Side-chain replacements in a minibinder against dTor_3x33L

The binder covers a largely helical surface of the synthetic protein dTor_3x33L, where leucines, phenylalanines and prolines lie among serines, threonines and charged residues. It is a 65-residue minibinder with two helices.

Target sequence: GSSMGKSPTEVLLELIAEASGTTREEVKEKFLKELRKGKSPTEVLLELIAEASGTTKEEVKEKFLKELSFGKSPTEVLLELIAEASGTTKEEVKKKFWKELSL

Starting binder sequence: NLDRPLTPREEEQYMRAADIWLAVLNRAQAKLKAAGDLSRESILGAIDEAESVFPGLSEEIKAAN

Every structure here is computed, and every effect on binding is a judgment drawn from a modelled interface rather than a measurement. Each design is made from the best so far, the incumbent, and compared with it. Replaced residues always belong to the binder, and the partners they touch belong to the target.

The first design changes W to L at position 21 and Q to K at position 29. W21 rests on target P41, T42 and L45 and hydrogen-bonds to T42, while Q29 touches P74 and bonds to the backbone of L68 and K72. This variant gives a predicted loss of affinity. No reliable bound arrangement emerges, so the cause is uncertain, although leucine cannot supply the ring's breadth or its hydrogen bond.

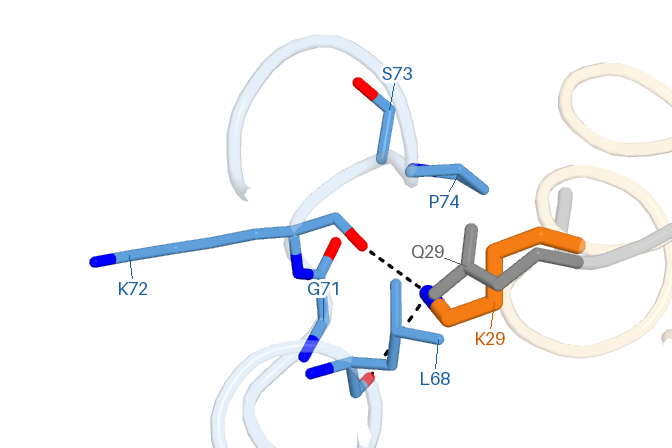
Q to K at position 29 near target L68, K72 and P74, with the old side chain gray, the new one orange and target residues blue. Only one of the repeated predictions is pictured each time, with dashes for its possible hydrogen bonds; a bond that most other predictions lack is treated as absent in the text.

The next design replaces W with Y at position 21, against target P41, T42 and L45, and E with K at position 60, which has no lasting partner. With these replacements, affinity is expected to stay put. Tyrosine trades L45 for S40 but keeps P41 and the hydrogen bond to T42, suggesting that either polar aromatic ring can serve. K60 also stays clear of the target.

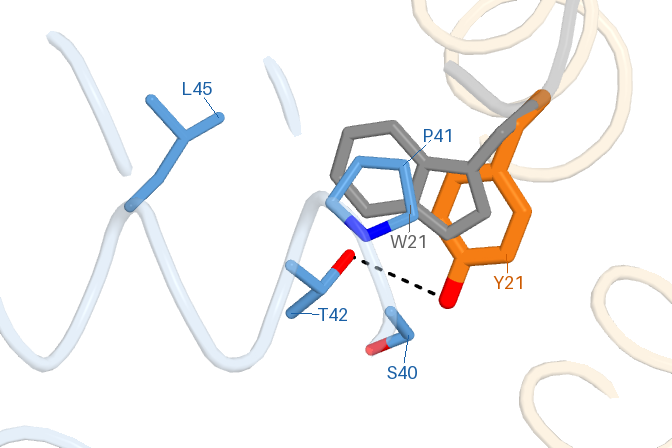
W to Y at position 21, with target S40, P41, T42 and L45.

A to S at position 18 is combined with F to R at position 54. A18 lies against target T9 and F31, and F54 against L35 and P41. Relative to the incumbent, this design is predicted to bind about the same. Serine keeps both neighbors and adds a hydrogen bond to T9, whereas arginine finds no stable contact. The effects may cancel, or both may be small.

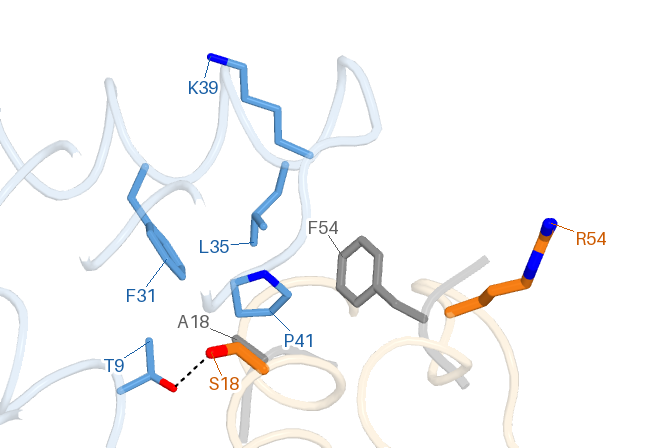
A to S at position 18 and F to R at position 54, with target T9, F31, L35 and P41.

Another design changes Y to P at position 14 and F to P at position 54. Both rings touch target L35, with Y14 also reaching R36 and F54 reaching P41. In the modelled complex, the variant binds less favorably than the incumbent. Its placement is too uncertain to assign contacts. Proline lacks a backbone amide hydrogen and may disturb both binder helices.

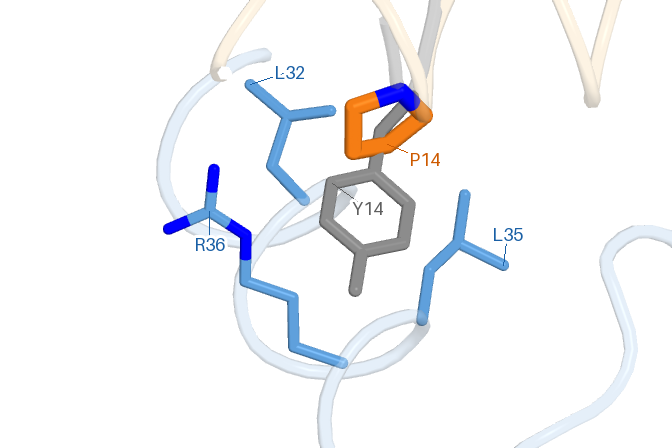
Y to P at position 14, with target L32, L35 and R36.

L to D at position 2 is paired with Q to H at position 29. L2, in the opening loop, touches target R36 and K37 and bonds to R36 through its backbone, while Q29 bonds to the backbone of L68 and K72 beside P74. If these replacements are made, binding is predicted to be better, and both are carried forward. Histidine preserves the hydrogen bonds and adds packing against L68 and G71. Aspartate keeps the backbone bond and brings negative charge beside K37. Either could explain the gain.

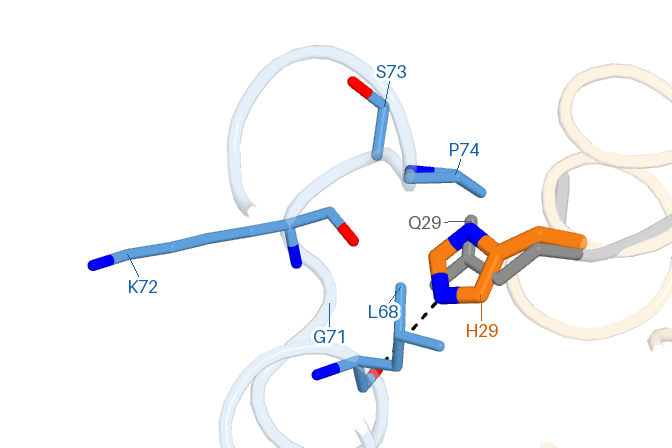
Q to H at position 29, with target L68, G71, K72 and P74.

The following design changes D to W at position 3 and M to H at position 15. The backbone of D3 bonds to target K33, and M15 nestles among T9, E10, L13, K28 and L32. This binder is expected to hold the target far more loosely. No dependable complex is obtained. A rigid, polar ring may fit poorly where flexible methionine sat, though the bulky tryptophan could also be responsible.

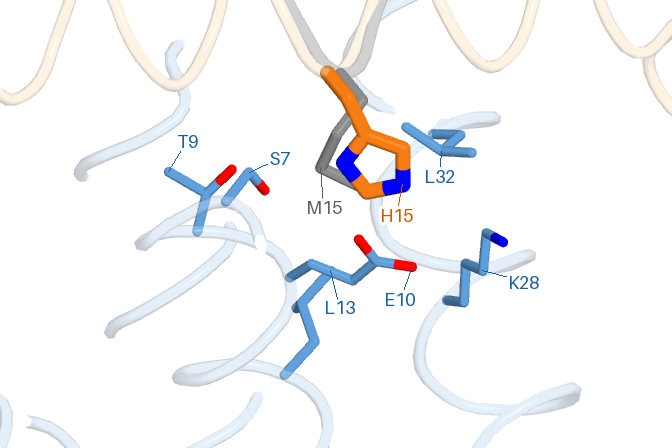
M to H at position 15, with target T9, E10, L13, K28 and L32.

H to L at position 29, R to H at position 40 and I to Y at position 47 come together. H29 bonds to the target backbone at L68 and K72, R40 forms a salt bridge with E62, and I47 only grazes T42, F64 and L65. The result is a large predicted loss of affinity. Leucine gives up the hydrogen bonds, and H40 loses the salt bridge. Tyrosine packs against T42, K61, F64 and L65 and bonds to E43, but binder W21 loses its hold on L45 and its bond to T42. The larger ring may therefore crowd its neighbor.

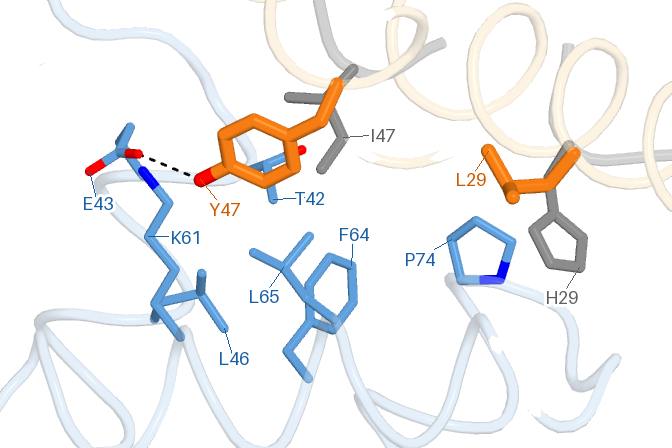
H to L at position 29 and I to Y at position 47, with target T42, E43, F64, L65 and P74.

In the second helix, R becomes K at position 40 and I becomes P at position 43. R40 pairs with target E62, and I43 sits on L68 and S69. With this pair, affinity is expected to decrease. Proline retains both contacts but may strain the helix. Lysine, despite its charge, does not hold E62, which suggests that arginine's reach and geometry matter.

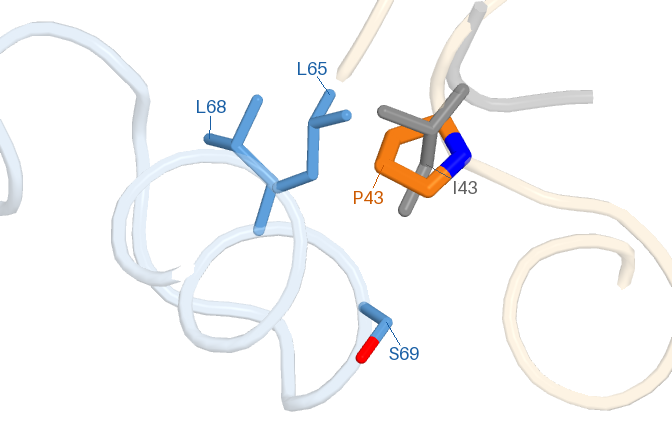
I to P at position 43, with target L65, L68 and S69.

L to D at position 6 accompanies F to Y at position 54. L6 leans on target L32, K33 and R36, and F54 on L35 and P41. Compared with the incumbent, this design is predicted to bind worse. Tyrosine keeps the same partners, while aspartate exchanges its predecessor's packing for a salt bridge to R36, and binder residues 2 to 4 each lose a contact. A hydrophobic side chain at position 6 may help seat the loop.

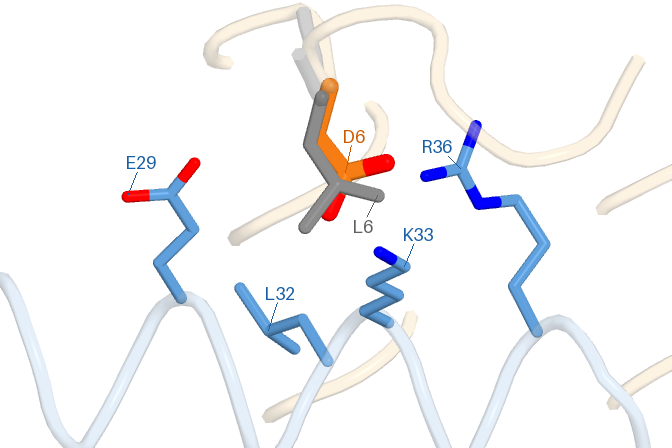
L to D at position 6, with target L32, K33 and R36.

Another combination changes K to T at position 33, E to Q at position 51 and F to Y at position 54. K33 bonds to the backbone of target G71, E51 bonds to T42 beside S40, and F54 covers L35 and P41. In the computed complex, this variant binds less favorably. Threonine scarcely reaches G71, glutamine loses the bonds to T42, and tyrosine adds one to the backbone of L35. Tyrosine 54 is shared with the preceding design and may contribute, but the contacts do not show how.

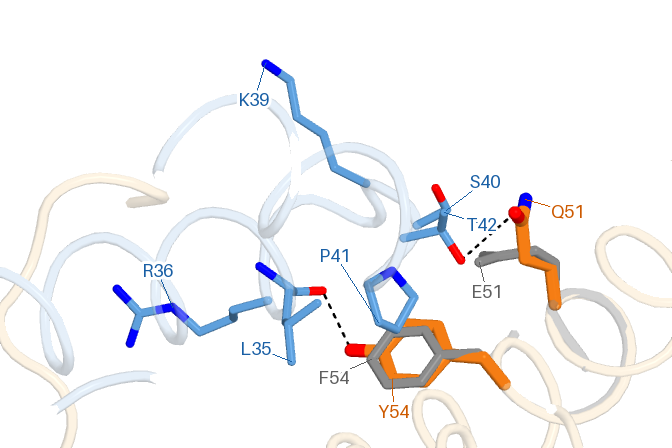
F to Y at position 54 and E to Q at position 51, with target L35, S40, P41 and T42.

D to V at position 19 is made with K to L at position 33. D19 hydrogen-bonds to target S7 and T9, and K33 to the backbone of G71. If both are replaced, binding is expected to be comparable. Valine merely touches S7, and leucine hardly meets G71. These hydrogen bonds appear dispensable, perhaps because new packing elsewhere, including binder L22 on target P8, compensates.

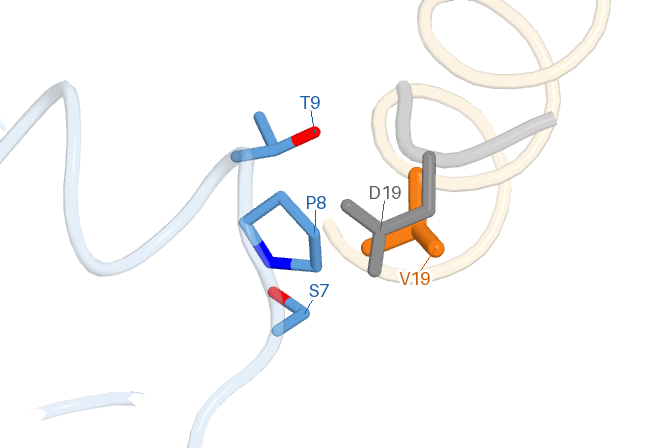
D to V at position 19, with target S7, P8 and T9.

W to Y at position 21 returns, now with K to D at position 33. The tryptophan contacts target P41, T42 and L45, and the lysine contacts G71. This binder is predicted to hold the target more tightly and becomes the incumbent. Tyrosine again covers S40, P41 and T42 and bonds to T42, while aspartate makes little contact. Tyrosine's earlier neutral showing points toward aspartate, but the backgrounds differ and the contacts leave the gain unexplained.

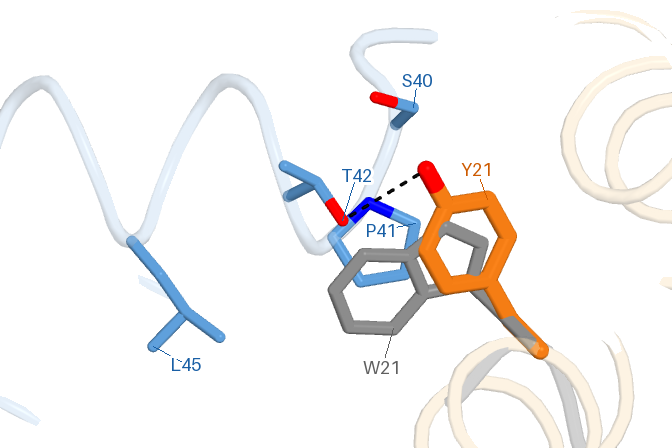
W to Y at position 21, with target S40, P41, T42 and L45.

The next design changes D to E at position 2, L to F at position 25 and F to E at position 54. D2 bonds through its backbone to target R36, L25 touches P74, and F54 lies on L35 and P41. The predicted loss of affinity is large. E2 drops the backbone bond, E54 has no persistent partner, and binder K62 loses a bond to the backbone of R36. F25 extends to T42, F64 and L68, so its bulk may shift the binder despite the added contacts.

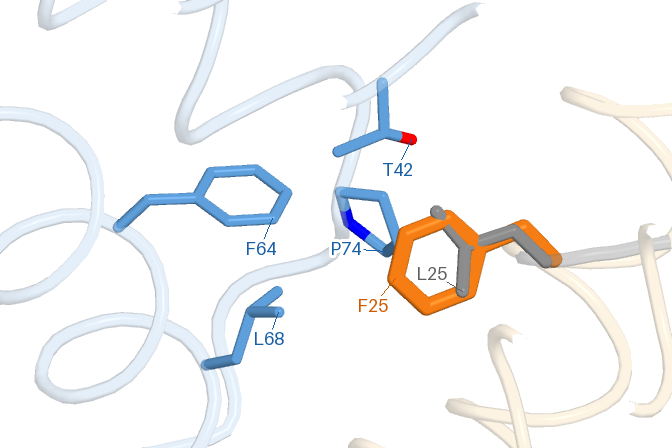
L to F at position 25, with target T42, F64, L68 and P74.

L to M at position 6 is joined by F to E at position 54 and P to E at position 55. L6 touches target L32, K33 and R36, F54 touches L35 and P41, and P55 has no regular partner. With these changes, affinity is expected to increase, and all three are kept. Methionine maintains packing on L32 and R36, E54 touches only P41, and E55 stays off the target. Removing a helical proline may steady the binder, though no replacement is isolated. Glutamate 54 alone seems unlikely to explain the previous loss.

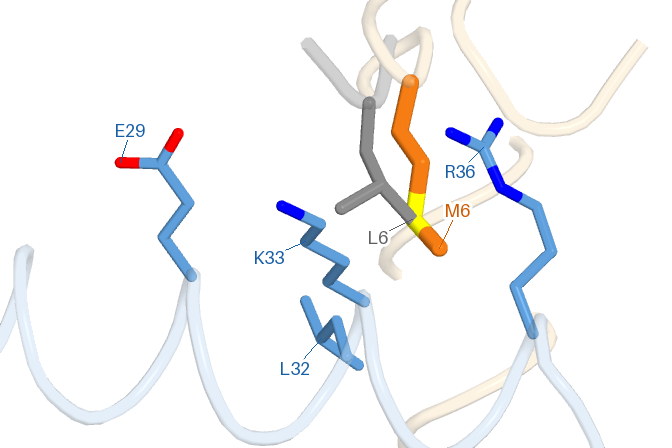
L to M at position 6, with target L32, K33 and R36.

Y to W at position 21 is tested with H to M at position 29. Y21 spans target S40, P41 and T42, and H29 bonds to the backbone of L68 and K72. Relative to the incumbent, this design is predicted to bind about the same. Tryptophan recovers L45 and keeps the bond to T42. Methionine retains only packing on L68 and P74, so hydrogen bonding at position 29 appears optional, and its loss need not explain the earlier result with leucine.

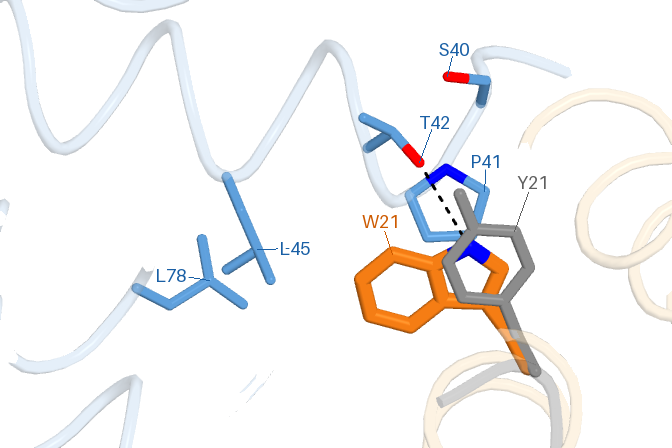
Y to W at position 21, with target S40, P41, T42 and L45.

R to Q at position 40 is combined with E to D at position 54. R40 pairs with target E62, and E54 touches P41. In the modelled complex, this variant binds far less favorably. Aspartate still touches P41, but glutamine loses E62. The missing salt bridge is the likelier cause, since every design replacing R40 fares worse, although none replaces it alone.

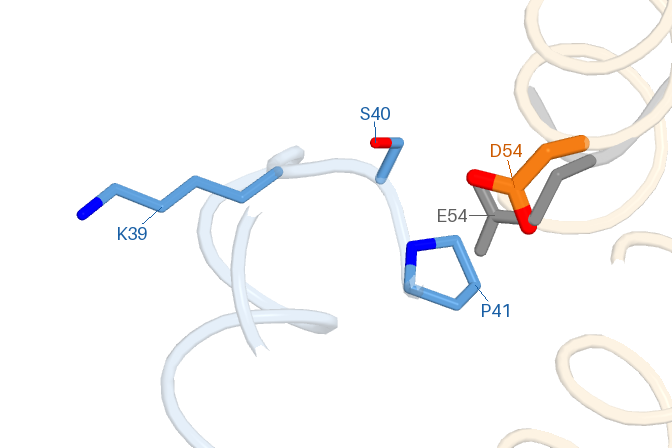
E to D at position 54, with target K39, S40 and P41.

The best design overall carries D2, M6, Y21, H29, D33, E54 and E55. It is predicted to bind far better than the starting binder, and its interface is modelled with confidence.

Final binder sequence: NDDRPMTPREEEQYMRAADIYLAVLNRAHAKLDAAGDLSRESILGAIDEAESVEEGLSEEIKAAN

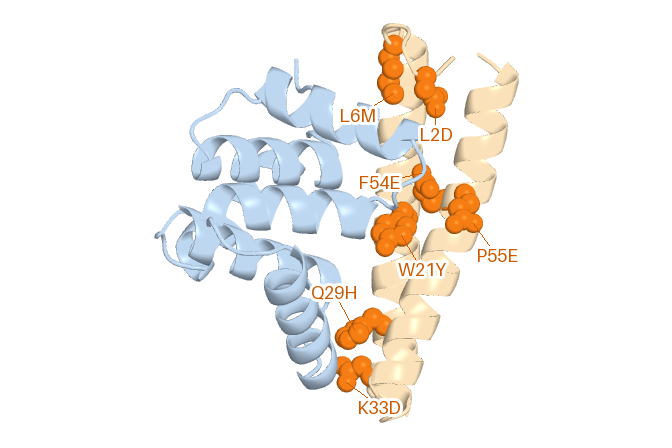
The final complex, with the target pale blue, the binder pale orange and side chains that differ from the start as orange spheres.

For this target, the predictions favor a first binder helix that carries most of the interface. Y14 covers target L35 and R36, flexible M15 fills the patch around L13 and L32, and a small residue at position 18 sits on T9 and F31. Position 21 suits tyrosine or tryptophan, which can pack on P41 while bonding to T42. L25, N26 and H29 gather around target P74, with methionine tolerated at position 29. The loop favors leucine or methionine at position 6, while the second helix favors arginine at position 40 for target E62, with I43 and L44 on L68 and L65. Positions 19, 33 and 54 accept varied chemistry, depending on the accompanying replacements.

With the caution that replacements are always made in groups, the predictions argue against new helical prolines, aromatic bulk at positions 25 and 47, histidine at position 15, aspartate at position 6, tyrosine at position 54 and any loss of arginine 40.